The target is TsaE, a tRNA threonylcarbamoyladenosine biosynthesis protein from Burkholderiales.

Target sequence: MRKAQLERPRPELVPQRLRIDHLAMLHAPILETAPRRDWHWTTEADTQAFARQLAAAPGLRDAFIELHGDLGAGKTTFVRHLLRALGITGRVKSPTYAVVEPHETPEGLAISHFDFYRFNDPQEWEDAGFRDLFAAPGLKLAEWPEKAAGLLPVADWVLHIRPGDHYARHVTVHAPTALGARLLQDMPL

Starting minibinder: MTFLEFVKEMKELYKKEPEIYGTEEGLRAALKEFFKEEGIDPEEYEITFEDQFDALWDEIQELQ

Structure prediction before any mutation:
Amino acid sequence: MRKAQLERPRPELVPQRLRIDHLAMLHAPILETAPRRDWHWTTEADTQAFARQLAAAPGLRDAFIELHGDLGAGKTTFVRHLLRALGITGRVKSPTYAVVEPHETPEGLAISHFDFYRFNDPQEWEDAGFRDLFAAPGLKLAEWPEKAAGLLPVADWVLHIRPGDHYARHVTVHAPTALGARLLQDMPL
Amino acid sequence: MTFLEFVKEMKELYKKEPEIYGTEEGLRAALKEFFKEEGIDPEEYEITFEDQFDALWDEIQELQ
Repeated sequence: MRKAQLERPRPELVPQRLRIDHLAMLHAPILETAPRRDWHWTTEADTQAFARQLAAAPGLRDAFIELHGDLGAGKTTFVRHLLRALGITGRVKSPTYAVVEPHETPEGLAISHFDFYRFNDPQEWEDAGFRDLFAAPGLKLAEWPEKAAGLLPVADWVLHIRPGDHYARHVTVHAPTALGARLLQDMPL
Repeated sequence: MTFLEFVKEMKELYKKEPEIYGTEEGLRAALKEFFKEEGIDPEEYEITFEDQFDALWDEIQELQ
């Protein structure tokens, strides 16, 4: 079953320290001074190639990546290509109602794929153990991270996808952490 | 025409003809036509097509 609900909705359970990461997002100058790179994905094959290159980067295994973009912009498409490049086969769908879908690569890498689109209850954050998932080793991918604003740690990559002409995609990555910056430097031109 | 504009149009068509645009077959056919009008080969964009269909389907199901 894909539901991760628990029955203890206690609004006072959102500690002040979780909001510090949200305050970092409210201070846009941090992203403005972070390393930044831009890509243009002309076709879906370019999305696939980018995902394969990222999958080969050693620092990916512990990264947290935020995925920003409108409905249909290519967030889930990118995730599906990345998971395939990491050796995960079978159908991958965004876990909208379940909020998170776990995966494991053949080599034993844990991956948590979040979709916060329908997330609206901070008590669910505590009851479902999402904090522990982010603290654990492994790759974290979050679609619609703004829906969980104030609860998420600082991402290693903040990735924005915007549609262009003829299904091209404009992609911008900001890397506000040292891990994220190293990942960014490791990506080919 | 953007995908978001297409979804808005499909919601209006669903309200008028739900027996067509409330079905998986009808929505897939409409999305295939949208790709054709944009000059996009669905075989080169298989994952994109399925992801956009899933997004469209969810939007239409919320109208029920």

All structures and binding outcomes here are computed predictions, not measurements.

Does mutating the binder with F35P and E38D improve binding?

Prediction: No, it is a large regression, with no reliable bound pose. Both original side chains pack against target Y167 from helix 3. Proline may disrupt that helix, and aspartate has less reach than glutamate. The starting design remains the current lead.

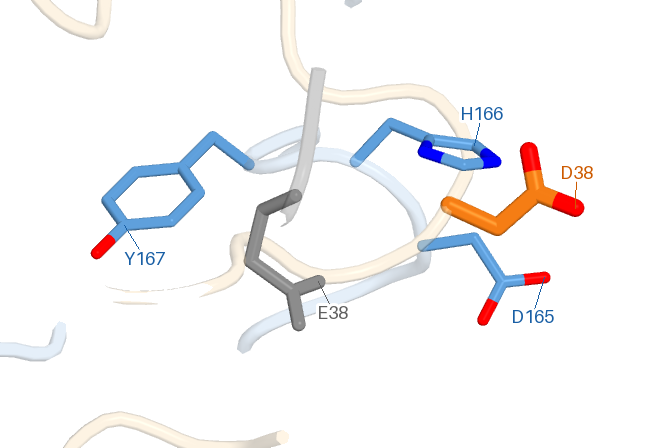
E38D near target H166 and Y167, overlaid on the earlier pose, with the old side chain gray, the new one orange and target residues blue. These views use one predicted model apiece and draw its polar contacts as dashes; the description keeps to bonds found in a majority of the models.

Do I40H and E59K compromise recognition of the target?

Prediction: Yes, severely, and the model cannot place the binder confidently. Loop residue I40 normally rests on target H166 and Y167, and E59 in helix 4 on target L71. A more polar loop residue or the charge reversal could be responsible.

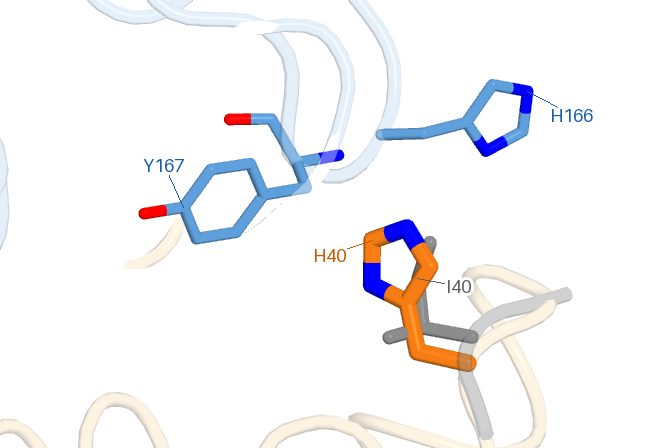
I40H beside target H166 and Y167.

Does a design with L4V and I47L gain or lose affinity?

Prediction: It gains affinity and becomes the current lead. In helix 1, the smaller V4 only grazes target D70 and L71. In helix 4, L47 gives up target T77 but keeps its backbone hydrogen bond to target E44 and its packing on target R80, H81 and R84. Leucine may fit better, though these contacts do not explain the gain.

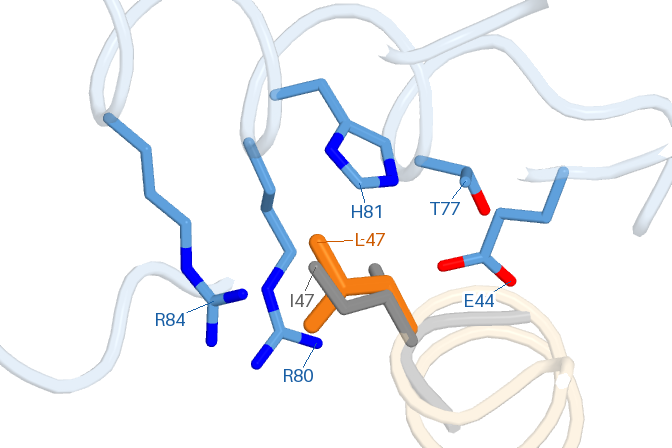
I47L among target E44, T77, R80, H81 and R84.

Suppose V4H, D54W and D58W were present. Would the binder be poorer?

Prediction: Yes, far poorer, with no dependable pose. V4 has little target contact to lose, but in helix 4, D54 and D58 form salt bridges with target R91 and K93, respectively. Bulky, neutral tryptophans cannot replace that charge pairing.

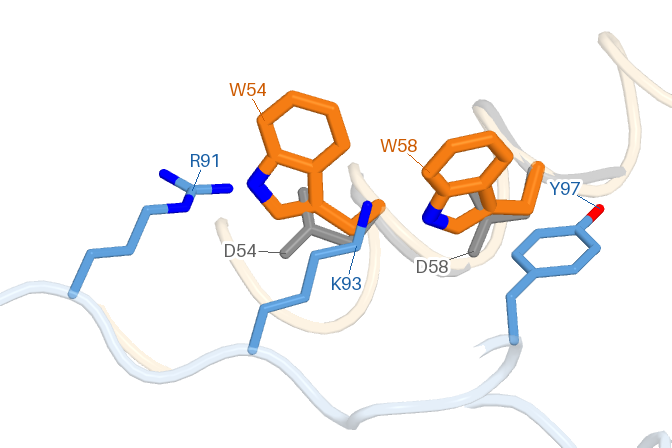
D54W and D58W near target R91, K93 and Y97, overlaid on the earlier pose.

Imagine adding only K15A and E38N to the current lead. How would affinity compare?

Prediction: It is roughly unchanged, so neither mutation is kept. Position 15 makes no lasting target contact, and N38 packs on target Y167 as glutamate did, suggesting the charge is dispensable there. Binder D54 loses its salt bridge to target R91 without evident cost.

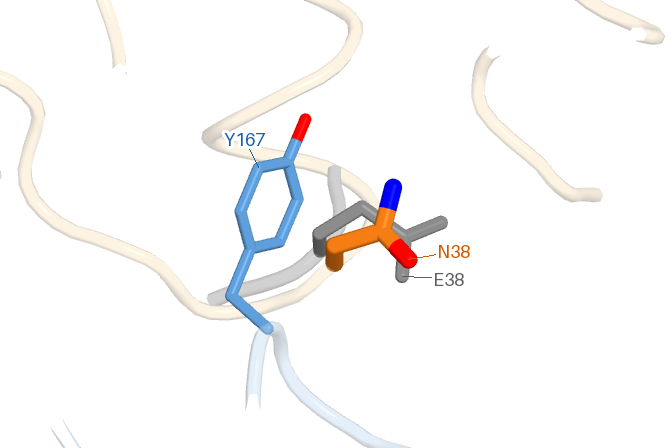
E38N against target Y167.

Do K16E, E46P and E62D make for better binding?

Prediction: Yes, and this design becomes the current lead. Position 16 stays off the target, while position 46 still just brushes target E44. The shorter D62 stops packing on target R118 but retains their salt bridge, and binder V7 gains contact with target L71. Proline may steady the start of helix 4, but no mutation can be credited individually.

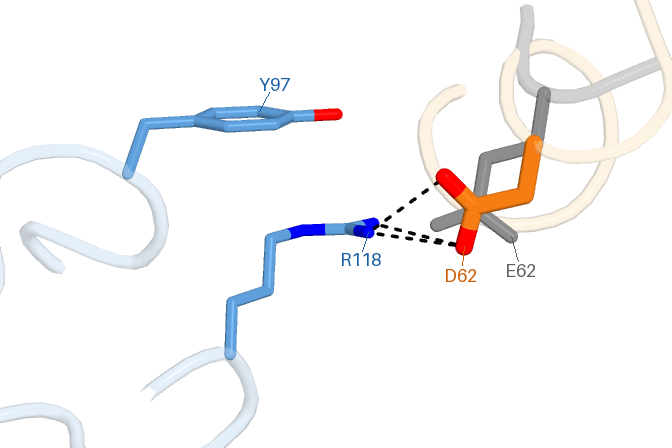
E62D near target Y97 and R118.

Do K15A, L47D and Q52Y harm recognition?

Prediction: Yes, badly, leaving no convincing pose. K15A was tolerated earlier, so suspicion falls on helix 4. Aspartate removes L47's nonpolar packing on target R80, H81 and R84. Tyrosine may be too large to reproduce Q52's hydrogen bonds to target Y167 and the backbone of target G72.

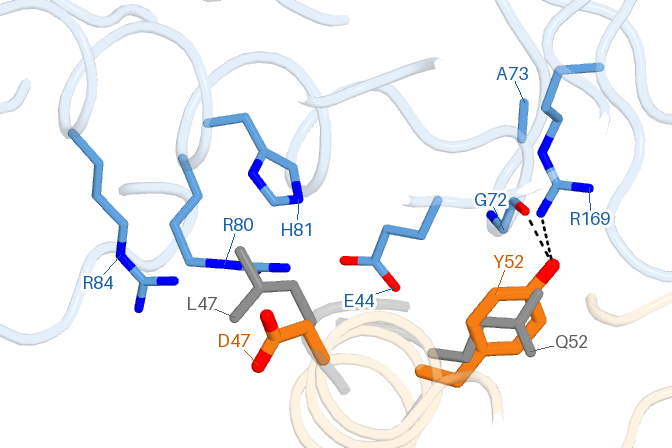
L47D and Q52Y with target E44, G72, R80, H81 and R84.

Is affinity gained or lost with F34Y and Y45F?

Prediction: Neither; it is conserved, and the current lead stands. Y34 in helix 3 still packs on target Y167. In the loop, F45 keeps target T43 and Y167 but releases target E44, whose backbone now hydrogen-bonds to that of binder E44. Lost packing by binder F35 and I40 may offset such gains.

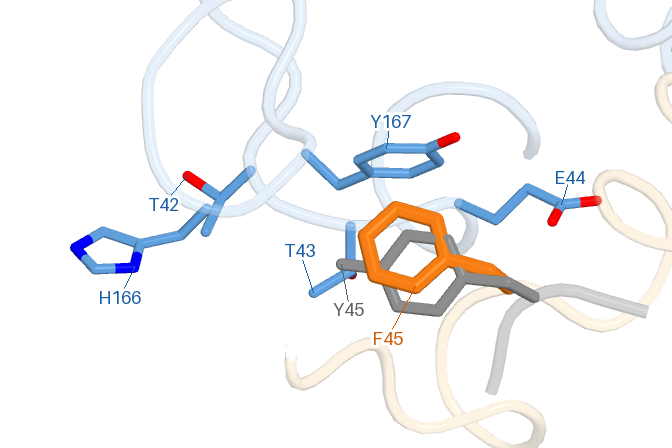
Y45F beside target T43, E44 and Y167.

Would pairing Y45F with L47Q give a poorer binder?

Prediction: Yes, a poorer one. F45 behaves as in the previous design. Q47 adds a hydrogen bond to target R80 but no longer packs on target H81 and R84. That trade is the likelier culprit, suggesting this patch prefers a nonpolar side chain.

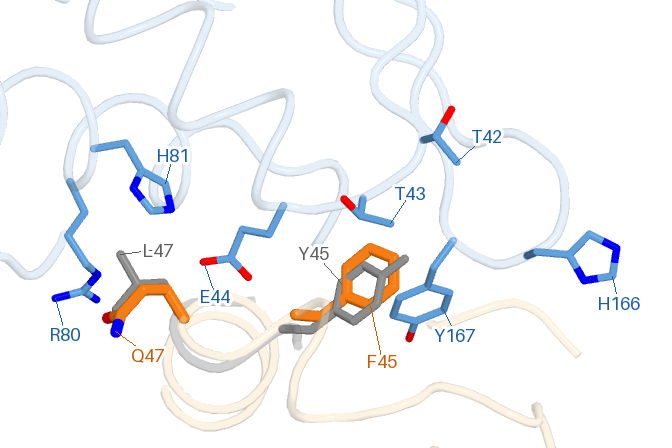
L47Q and Y45F near target T43, E44, R80, H81 and Y167.

How would a design with Y45F and Q61K compare with the current lead?

Prediction: Affinity is comparable, and the design is set aside. Position 61 in helix 4 goes from no stable contact to a glancing one with target Y97. The loop again gains its backbone bond to target E44, while binder I40 loses target H166.

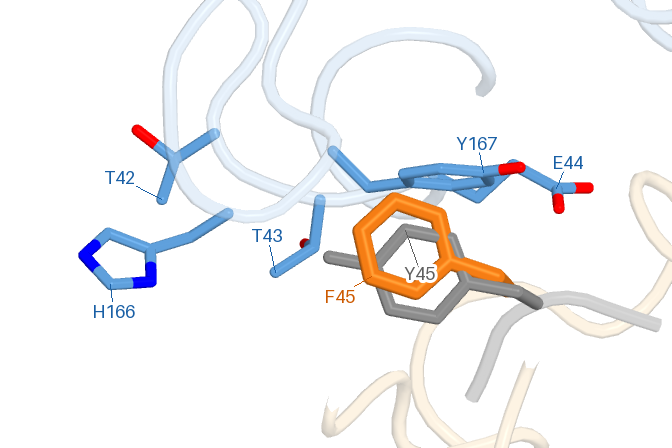
Y45F with target T43, E44, H166 and Y167.

Does combining P42I with Y45F improve binding?

Prediction: Yes, making this the current lead. Position 42 has no persistent target contact before or after. The new backbone bond to target E44 appears again, and binder P46 and L47 pack on that residue. This time F45 also holds on to target E44, and I40 to target H166. Since Y45F brought no gain with other partners, removing the proline may help the loop settle.

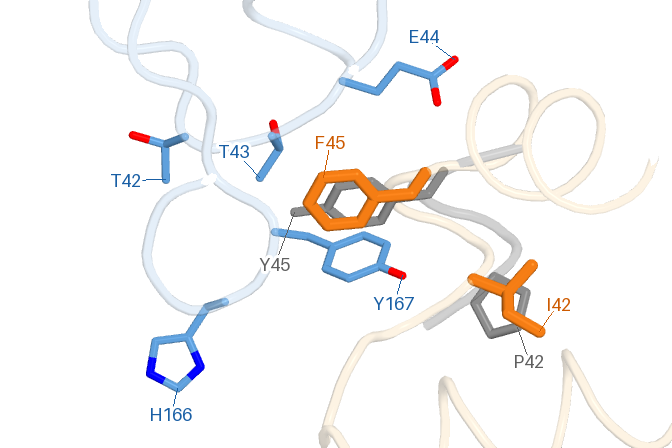
Y45F and P42I near target T43, E44, H166 and Y167.

Do V4I and E59M compromise recognition?

Prediction: No, it is essentially unaffected, and neither is adopted. I4 packs on target D70 just as valine did. M59 keeps target L71 and replaces glutamate's hydrogen bond to target Y117 with packing, apparently a workable exchange.

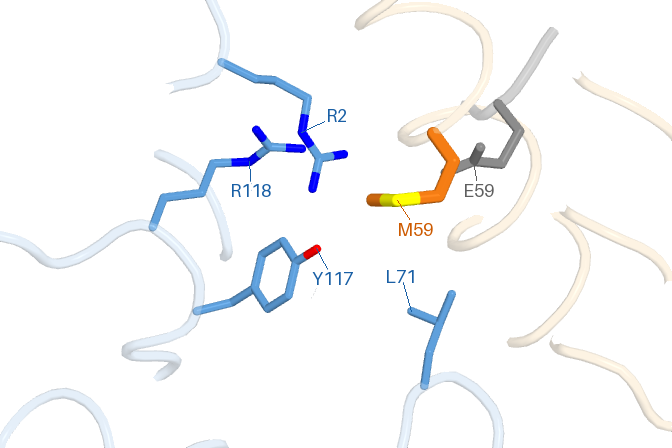
E59M near target L71, Y117 and R118.

Do F35K and D58M raise or lower affinity?

Prediction: They lower it. K35 adds a hydrogen bond to target Y167, and M58 packs on target T96, Y97, Y117 and R118, where aspartate had only faint contact. However, binder T48 and Q52 stop packing on target Y167, and the loop's backbone bond to target E44 disappears. Those losses may outweigh the gains.

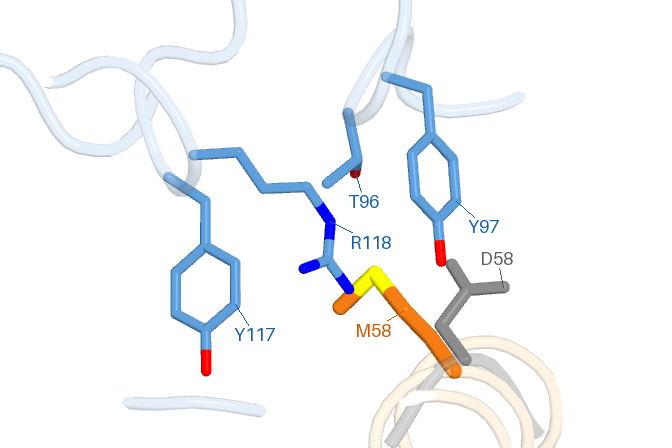
D58M against target T96, Y97, Y117 and R118.

Suppose the binder carried F3M, F35I and E59L. Would it bind less well?

Prediction: Yes, much less well. F3 in helix 1 packs on target L71 and G72, which methionine hardly reaches, and binder A55 also loses target L71. I35 retains target Y167, and L59 makes the same contacts as the tolerated M59. Losing F3's ring is therefore a plausible cause.

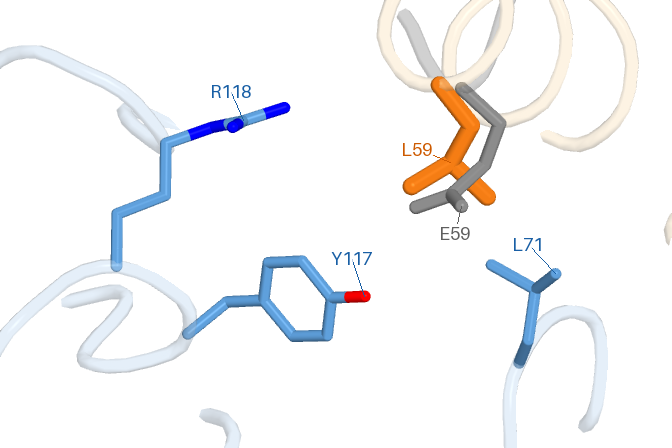
E59L near target L71, Y117 and R118.

Imagine a version with L47N, T48K and E59I. How would its affinity compare?

Prediction: It is far lower, and no trustworthy pose emerges. Asparagine sacrifices L47's nonpolar surface, and isoleucine cannot make E59's hydrogen bond to target Y117. T48 normally hydrogen-bonds to target E44 and packs on target Y167, a spot that may not accommodate a long lysine.

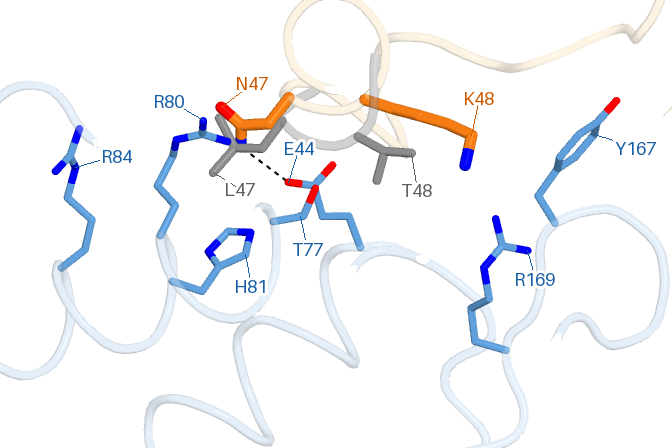
L47N and T48K with target E44, R80, H81, R84 and Y167.

Are the binder mutations E44R and D58P an improvement?

Prediction: No, a regression. R44 preserves the loop's backbone bond to target E44 and adds packing on target T43. P58, like aspartate, scarcely meets the target, but proline could distort helix 4. Along that helix, E50 loses its salt bridge to target R80, and D51 its packing on target T76.

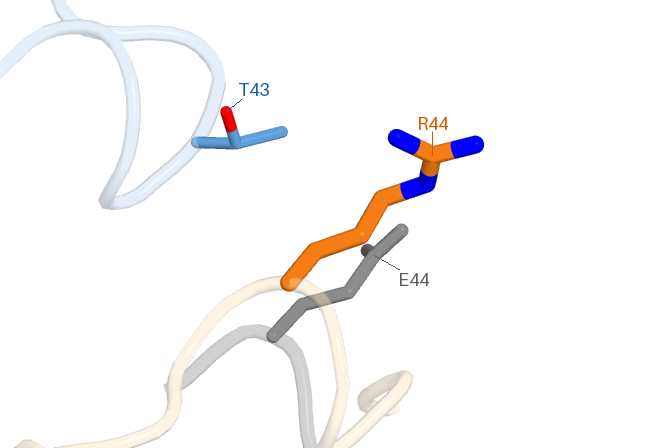
E44R beside target T43, with the old binder overlaid on the new pose.

Do F34Q and L47I impair recognition?

Prediction: Yes, recognition suffers. Q34 loses phenylalanine's marginal contact with target Y167, while I47 picks up target T77 but drops target R84. This fits the earlier hint that leucine suits position 47, although both comparisons involve a second mutation.

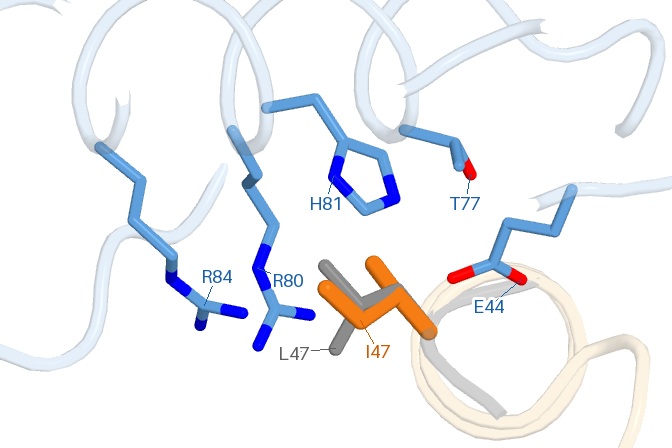
L47I among target E44, T77, R80, H81 and R84.

Does a design with F3L and D54L gain or lose affinity?

Prediction: It loses a great deal. L3 only skims target L71 and G72, much as methionine did. L54 gives up the salt bridge to target R91 and the packing on target K93, and binder E50 loses its bridge to target R80. Either mutation could account for the drop.

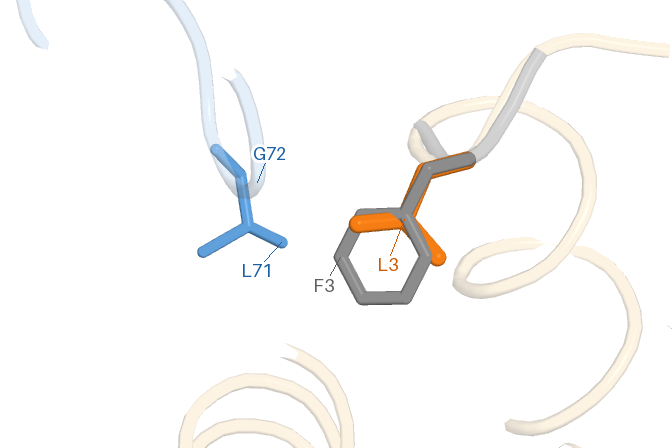
F3L beside target L71 and G72, with the old binder overlaid on the new pose.

The best design overall carries L4V, K16E, P42I, Y45F, E46P, I47L and E62D. It has a confidently modelled interface and is predicted to bind far better than the starting design.

Final sequence: MTFVEFVKEMKELYKEEPEIYGTEEGLRAALKEFFKEEGIDIEEFPLTFEDQFDALWDEIQDLQ

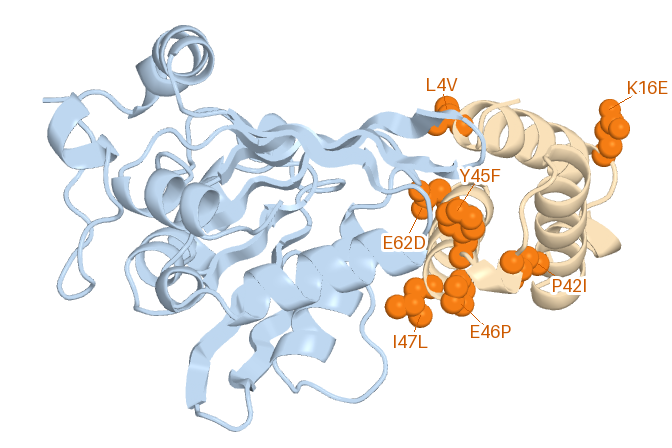
The final complex, with the target pale blue, the binder pale orange and mutated side chains as orange spheres.

For this target, the predictions favor an aromatic F3 against target L71 and G72, nonpolar F35, I40 and F45 around target Y167, and leucine at 47 against target R80, H81 and R84. They favor keeping the hydrogen bonds of binder T48 to target E44, D51 to target T77, and Q52 to target G72 and Y167. Acidic side chains at binder positions 50, 51, 54 and 62 complement target R80, R91 and R118.

Binder positions 4, 38 and 59 accept some variation. The changes to avoid, judging from designs with several mutations at once, are losing the ring at 3, putting polar residues at 47, adding bulk at 48 or 52, making 54 hydrophobic, and placing proline at helical positions 35 or 58.